A tyrosine stands on a loop at a site otherwise built almost entirely of helices, where charged and oily side chains lie close together. It belongs to our target, a Sel1 repeat family protein from Chryseobacterium, of which this sequence may be just one domain.

Here is the target: MFSCRTDPKNKDRDEFDAALIKKSSDLQLSGEYEALIELNIEYLKKAAKMGYKEGIGLCYLNMAEVNVSAGNYEKALFFSIKQKKI

And here is our starting binder, a nanobody of 126 residues: QVQLVESGGGLVQAGGSLRLSCAASGNLGILATMGWYRQTPGSQRELVATIVVVGGRVAGNTNYVDSVKGRFTISGDNAKNTVYLQMSSLKPEDTAVYYCNLVKRRGVLGPGTDYWGQGTQVTVSS

Here is the predicted structure of the unmutated complex.
């Protein structure tokens, strides 16, 4: 196998990141916080399946920040703690 | 904490090229935005280009100020926590101190913590 500039795992992780960031940004800007949480739960399962620990952390980071934005500080702390364990 | 070290600045003729490097060290967090700003004496720092970083990996999400689109390219080395600014077709008005910036983010649209490098001088002679 010839080594290239991009590790195959990096391509899958880049696609995960780009999709999650774009979709999360759109939902956050439109104020669709429930859909945003559901999206990040979906991506959390995806990241776990891929063994992508940083992707898991990104999902928890997003869910924590959504709850800060919504004033739900107990849930925000919960997700922040989860993210920090990654 | 995060430390940023720029290199690659210098003197170049108009129409020429330079590549700036910014090596990041320390805890970058899960989500960061890295990029370049520039500043001339008496002015505020101006955004030049940014790129998203996830878990120390440089992702493909980039942004540029209009005045550099098509001439400057931001990229990175996924193994080295290093971002680059390839500057081509340089003009005298690109003369500035270029600063590397990292924003350690708390979510896609959340606030962040800024870190700055020491700056590197780029001088474009006519």
């Amino acid at each position: 196998m010839f080594s290239c500039r991009t590790d195959p795992k990096n391509k899958d992780r880049d696609e995960f990141d780009a999709a999650l960031i774009k979709k999360s940004s759109d939902l956050q800007l439109s104020g669709e916080y429930e859909a945003l949480i559901e999206l990040n739960i979906e991506y959390l399962k995806k990241a776990a399946k891929m063994g992508y620990k940083e992707g898991i952390g990104l999902c928890y980071l997003n869910m924590a920040e959504v709850n800060v934005s919504a004033g739900n500080y107990e849930k925000a702390l919960f997700f922040s703690i989860k993210q920090k364990k990654i | 904490q995060v430390q940023l070290v720029e290199s690659g600045g210098g003197l170049v003729q108009a129409g020429g090229s330079l590549r700036l490097s910014c090596a990041a060290s320390g805890n970058l967090g899960i989500l960061a935005t890295m990029g370049w700003y520039r500043q001339t004496p008496g002015s505020q720092r101006e955004l030049v280009a940014t790129i998203v970083v996830v878990g120390g990996r440089v992702a493909g999400n980039t942004n540029y100020v209009d005045s550099v689109k098509g001439r400057f390219t931001i990229s990175g080395d996924n193994a080295k926590n290093t971002v680059y600014l390839q500057m081509s077709s340089l003009k005298p008005e690109d003369t500035a101190v270029y600063y590397c910036n990292l924003v350690k983010r708390r979510g896609v649209l959340g606030p962040g913590t800024d870190y700055w490098g020491q700056g590197t001088q780029v001088t474009v002679s006519s």

Numbering runs sequentially along each chain, without an antibody scheme. Every structure and outcome you meet here is computed, and nothing has been measured. Each candidate edits the binder and is compared with the reference, the best design so far.

Once p.Val108Pro is made, the predicted interaction is undermined. This CDR3 valine lies against the target's Ile21, Ser24 and Ser25, and its backbone hydrogen-bonds to the target's Asn62. With proline, no reliable pose emerges. Its ring restricts the backbone, which may disturb that arrangement.

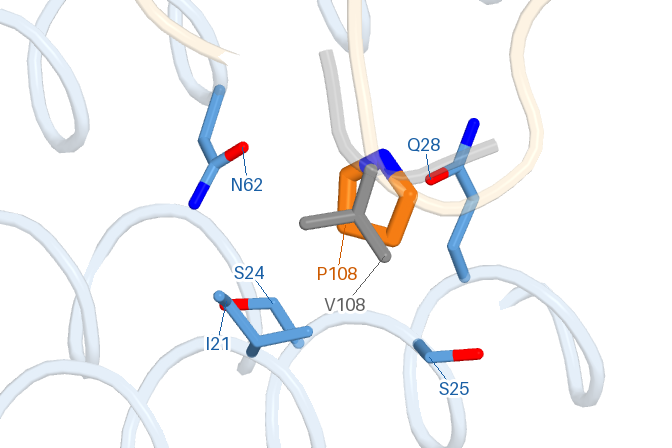
The p.Val108Pro edit beside target Ile21, Ser24, Ser25, Gln28 and Asn62, with the old side chain gray, the new one orange and target residues blue. These views use one predicted model apiece and draw its polar contacts as dashes; a bond that most other predictions lack is treated as absent in the text.

The effect of p.Arg105Phe on predicted binding is strongly negative. This CDR3 arginine only grazes the target's Leu61, yet an aromatic ring here leaves the binder without a dependable placement. So faint a contact doesn't explain the loss.

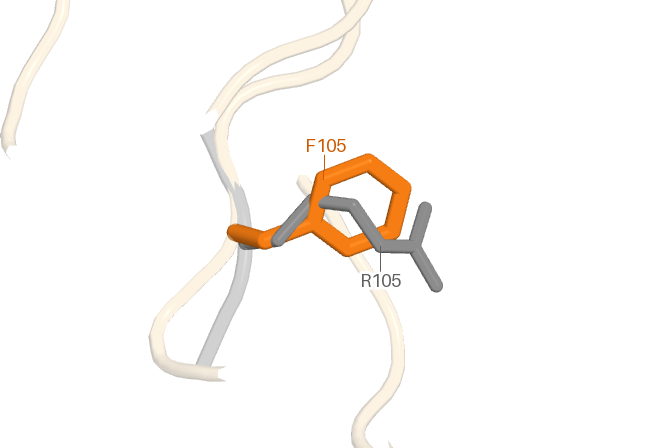
The p.Arg105Phe edit, with no target residue near enough to draw.

The p.Arg57Gln variant shows much poorer predicted binding. In CDR2, the arginine rests on the target's Asn10; with glutamine, the pose becomes uncertain. Glutamine is shorter and neutral, and perhaps suits the target's nearby Asp14 less well.

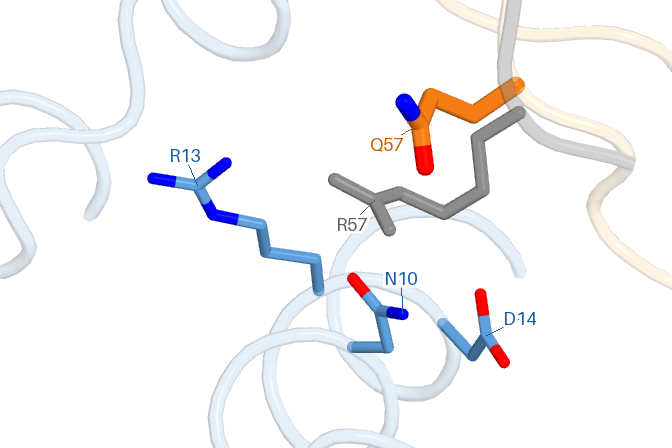
The p.Arg57Gln variant laid onto the earlier pose, with target Asn10, Arg13 and Asp14.

Once p.Val58Ala is made, the modelled interaction is strengthened. Valine and the smaller alanine both merely brush the target's Asp14 from CDR2, so the contacts offer no explanation. We carry this edit forward in our new reference.

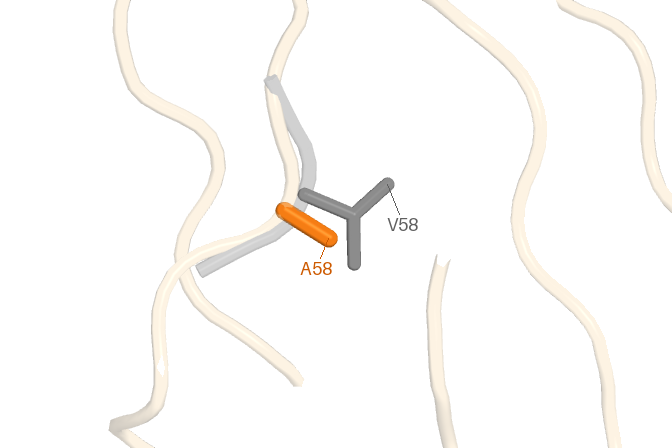
The p.Val58Ala edit, with no target residue within drawing range.

The effect of p.Leu109Lys on computed binding is sharply negative. This CDR3 leucine sits against the target's Gln28 and Leu29, whereas the lysine candidate finds no convincing fit. A charge is probably costly on this partly oily surface.

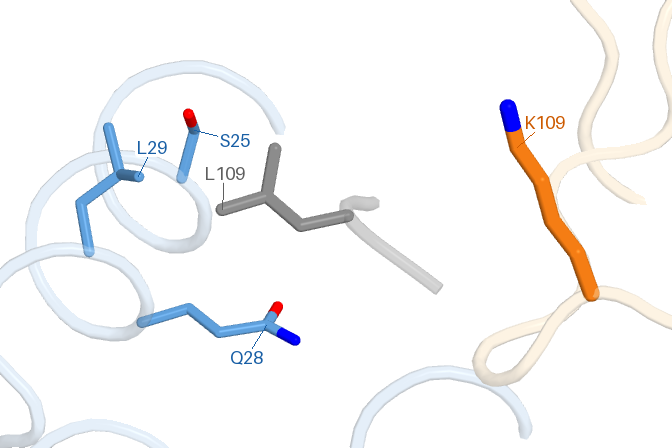
The p.Leu109Lys variant laid onto the earlier pose, with target Ser25, Gln28 and Leu29.

The p.Val54Tyr variant shows far poorer predicted binding. The compact CDR2 valine leans on the target's Asp17. With tyrosine we lose any trustworthy pose, possibly because the ring needs more room than it has.

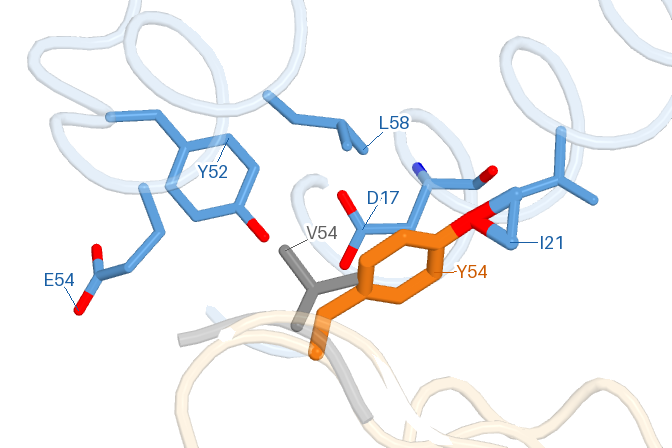
The p.Val54Tyr edit among target Asp17, Ile21, Tyr52, Glu54 and Leu58.

Once p.Ile30Val + p.Gly55Lys is made, the predicted interaction is badly undermined. The binder's Ile30, in CDR1, nestles against the target's Gly57, Leu58 and Gln83, while its Gly55, in CDR2, skims the target's Glu54. The candidate has no secure placement. Trimming an oily contact could hurt, as could replacing a flexible glycine, and we can't separate the two.

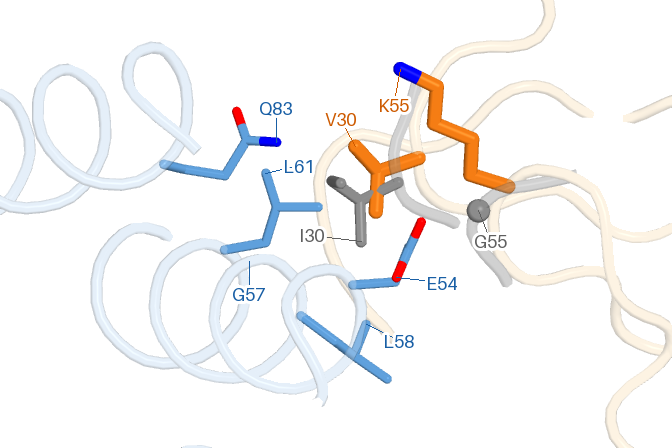
The p.Ile30Val + p.Gly55Lys edits with target Glu54, Gly57, Leu58, Leu61 and Gln83.

The effect of p.Leu31Tyr + p.Gly110Pro on predicted binding is positive. In CDR1, tyrosine keeps the leucine's contacts with the target's Leu58 and Leu61 and also reaches Ile21. In CDR3, proline gives up the glycine's faint touch on the target's Glu65 and makes no lasting contact. Meanwhile, the binder's Ile30 gains the target's Glu54 and Leu61, and its Val54 also meets that glutamate. The ring may cover more oily surface and the proline may stiffen its loop, but neither is tested alone. Both join the reference.

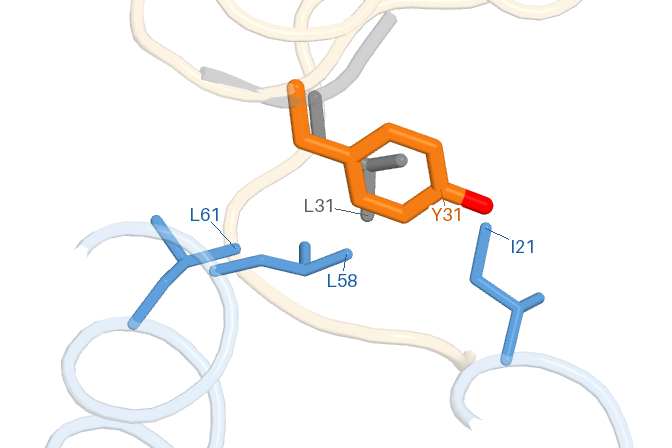
The p.Leu31Tyr edit with target Ile21, Leu58 and Leu61.

The p.Leu109Phe variant shows much better predicted binding. The leucine at this point touches the target's Ser25, Gln28 and Leu29. Phenylalanine keeps Gln28 and trades the others for Tyr33, Leu36, Glu65, Val66 and Ser69. Next door, the binder's Val108 gains the target's Gln28 and Asn62, including a backbone hydrogen bond to the latter, but leaves Ile21. The binder's Tyr31 also lets go of the target's Leu61. A broad, nonpolar ring seems to fill a hollow between helices that leucine didn't reach. This becomes the reference.

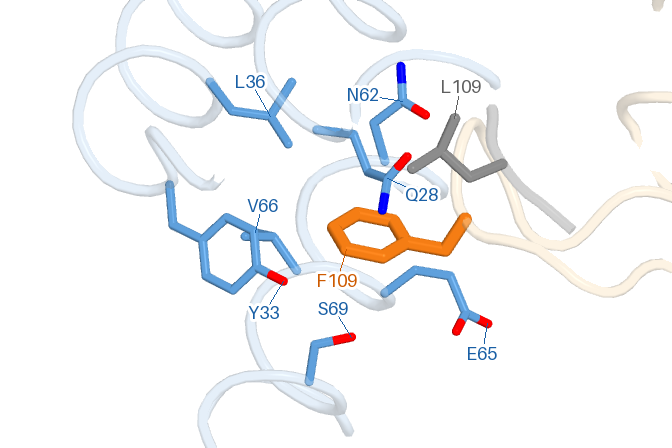
The p.Leu109Phe edit among target Gln28, Tyr33, Leu36, Asn62, Glu65, Val66 and Ser69.

Once p.Gly107Ala + p.Phe109Tyr is made, the computed interaction is severely undermined, and no firm pose remains. The CDR3 glycine passes lightly over the target's Leu61, Asn62 and Glu65, where a methyl group might crowd it. Tyrosine might bury a hydroxyl in the phenylalanine's largely oily hollow. Either could be responsible.

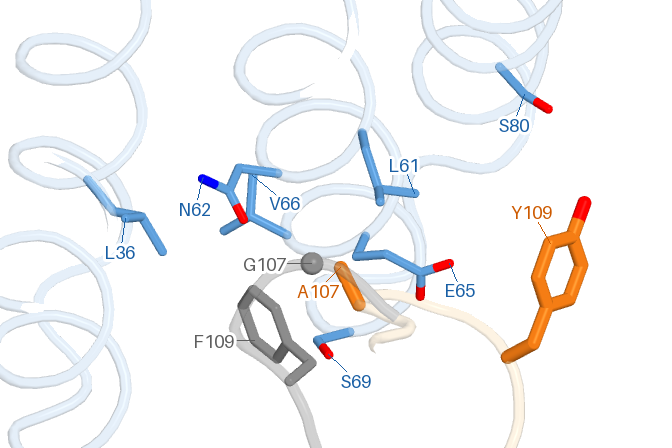
The p.Gly107Ala + p.Phe109Tyr variant laid onto the earlier pose, with nearby target residues including Leu36, Leu61, Asn62, Glu65 and Val66.

The effect of p.Val52Ile + p.Arg57Gln on predicted binding is heavily negative. The CDR2 valine hardly meets the target's Ile21. The arginine, in the current reference, forms salt bridges with the target's Asp14 and Asp17 and hydrogen-bonds to Tyr52, the loop tyrosine we began with. The candidate can't be placed with confidence. Glutamine makes no salt bridges and has already fared badly alone, though isoleucine may contribute.

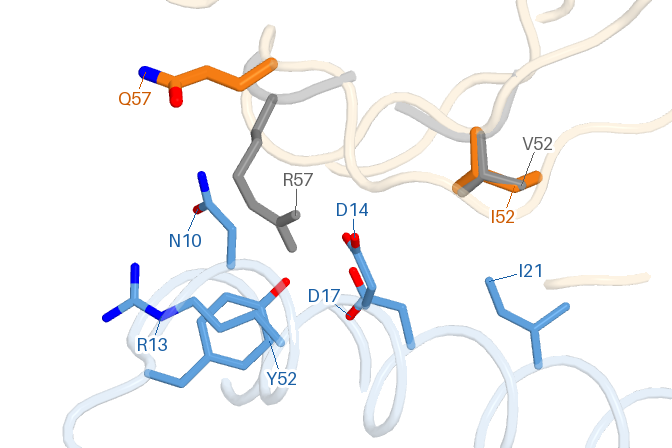
The p.Val52Ile + p.Arg57Gln variant laid onto the earlier pose, with target residues including Asp14, Asp17, Ile21 and Tyr52.

The p.Val108Glu variant shows far poorer modelled binding. The valine now fits against the target's Ser24, Ser25, Gln28 and Asn62, while glutamate yields no settled pose. It likely forces a longer, charged side chain into a snug space near the target's own Glu65.

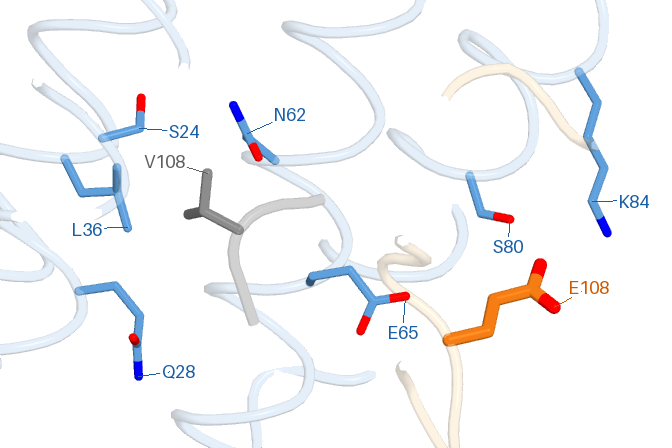
The p.Val108Glu variant laid onto the earlier pose, with target residues including Ser24, Gln28, Asn62 and Glu65.

Once p.Tyr31Phe + p.Arg106Gly is made, the predicted interaction is greatly undermined. Phenylalanine retains the tyrosine's contacts with the target's Ile21 and Leu58. In CDR3, however, the arginine's packing and salt bridge with the target's Glu65 vanish, and glycine only grazes Leu61 and Glu65. The binder's framework residues Gly60 and Asn61 also lose their hydrogen bonds to the target's Asp14. The missing charge pair is the likelier cause, though the edits aren't isolated.

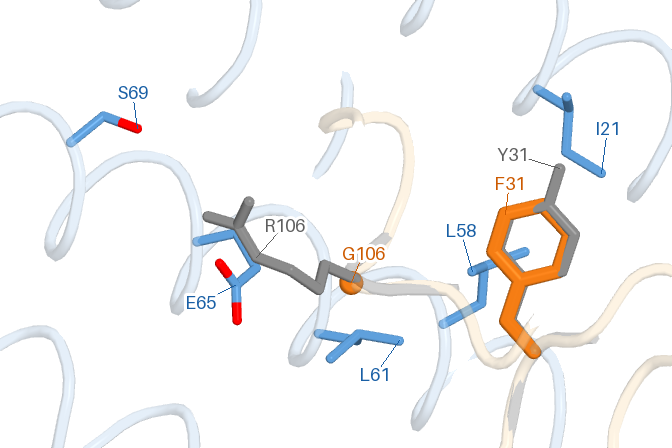
The p.Tyr31Phe + p.Arg106Gly edits with target Ile21, Leu58, Leu61, Glu65 and Ser69.

The effect of p.Arg57Val + p.Ala59Gln on computed binding is strongly negative, with the pose left in doubt. Valine can't reproduce the arginine's bonds to the target's Asp14, Asp17 and Tyr52. Glutamine adds bulk where a CDR2 alanine just brushes that same Asp14, and may share the blame.

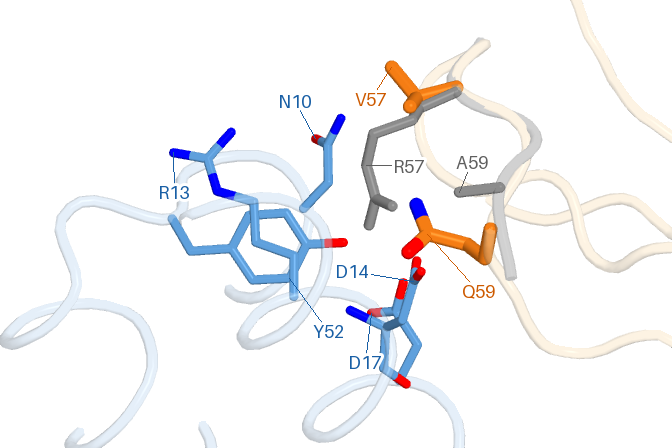
The p.Arg57Val + p.Ala59Gln variant laid onto the earlier pose, with target Asn10, Arg13, Asp14, Asp17 and Tyr52.

The p.Arg57Leu variant shows much poorer predicted binding, again without a credible pose. Leucine offers bulk but nothing to pair with the target's aspartates. Taken with glutamine and valine, it suggests this position needs a long reach and a positive charge.

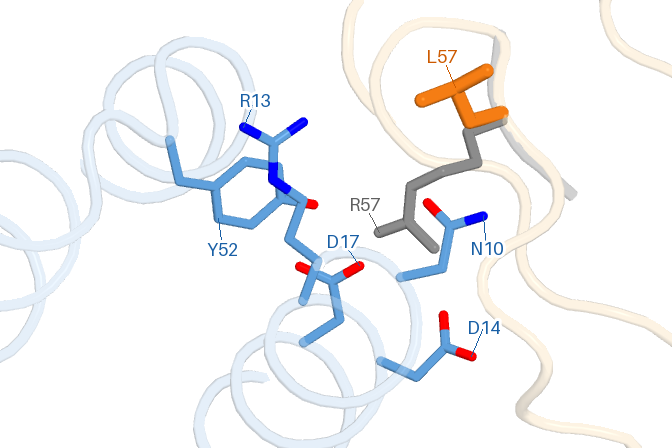
The p.Arg57Leu variant laid onto the earlier pose, with target Asn10, Arg13, Asp14, Asp17 and Tyr52.

Once p.Gly55His is made, the modelled interaction is deeply undermined. Histidine presses on the target's Glu54, which glycine only skimmed, and the binder's Asn61 gains the target's Ala18. But the binder's Ile30 and Val54 both lose that glutamate, and its Gly60 loses the backbone hydrogen bond to the target's Asp14. The new side chain appears to displace its neighbours.

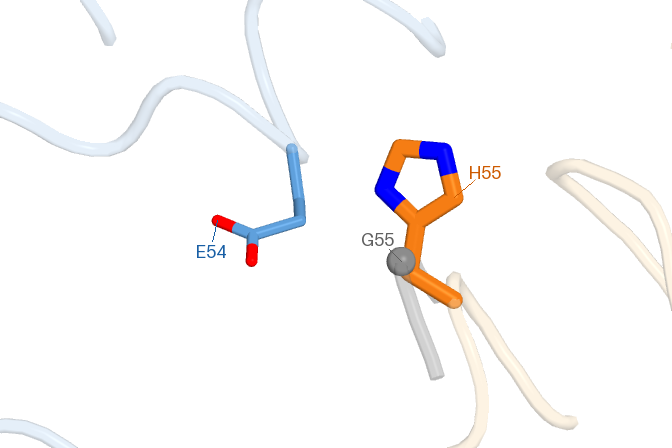
The p.Gly55His edit beside target Glu54.

Our best design, then, carries p.Leu31Tyr + p.Val58Ala + p.Leu109Phe + p.Gly110Pro. Its predicted binding is far better than the start's, and its interface is modelled with confidence.

Here is its sequence: QVQLVESGGGLVQAGGSLRLSCAASGNLGIYATMGWYRQTPGSQRELVATIVVVGGRAAGNTNYVDSVKGRFTISGDNAKNTVYLQMSSLKPEDTAVYYCNLVKRRGVFPPGTDYWGQGTQVTVSS

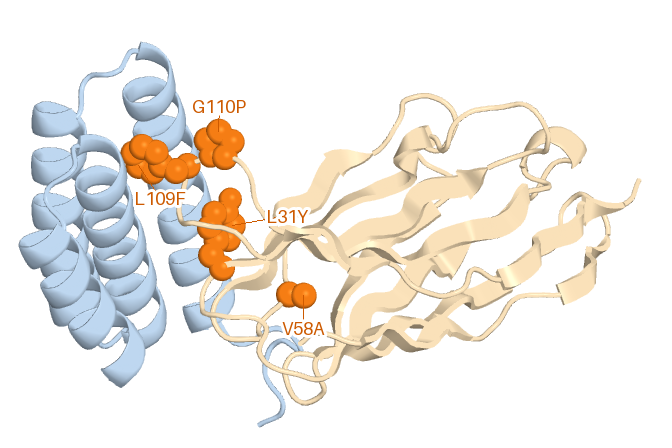
The whole final complex, target pale blue and binder pale orange, with side chains that differ from the start as orange spheres.

So what does this target want from a binder? The predictions favor phenylalanine at 109, against the target's Tyr33, Leu36 and Val66, with a compact valine at 108. They favor arginine at 57 for the target's Asp14, Asp17 and Tyr52, and probably at 106 for its Glu65. The binder's Ile30 and Tyr31 cover the oily stretch around the target's Ile21, Leu58 and Leu61, its Val54 meets the target's Asp17 and Glu54, and its Gly60 and Asn61 hydrogen-bond to the target's Asp14.

They also favor alanine at binder position 58 and keeping arginine at 105, for reasons the contacts don't reveal, while proline at 110 is supported only together with Tyr31. And they steer us away from glutamate or proline at 108, lysine at 109, a neutral residue at 57, and added bulk at 54 or 55.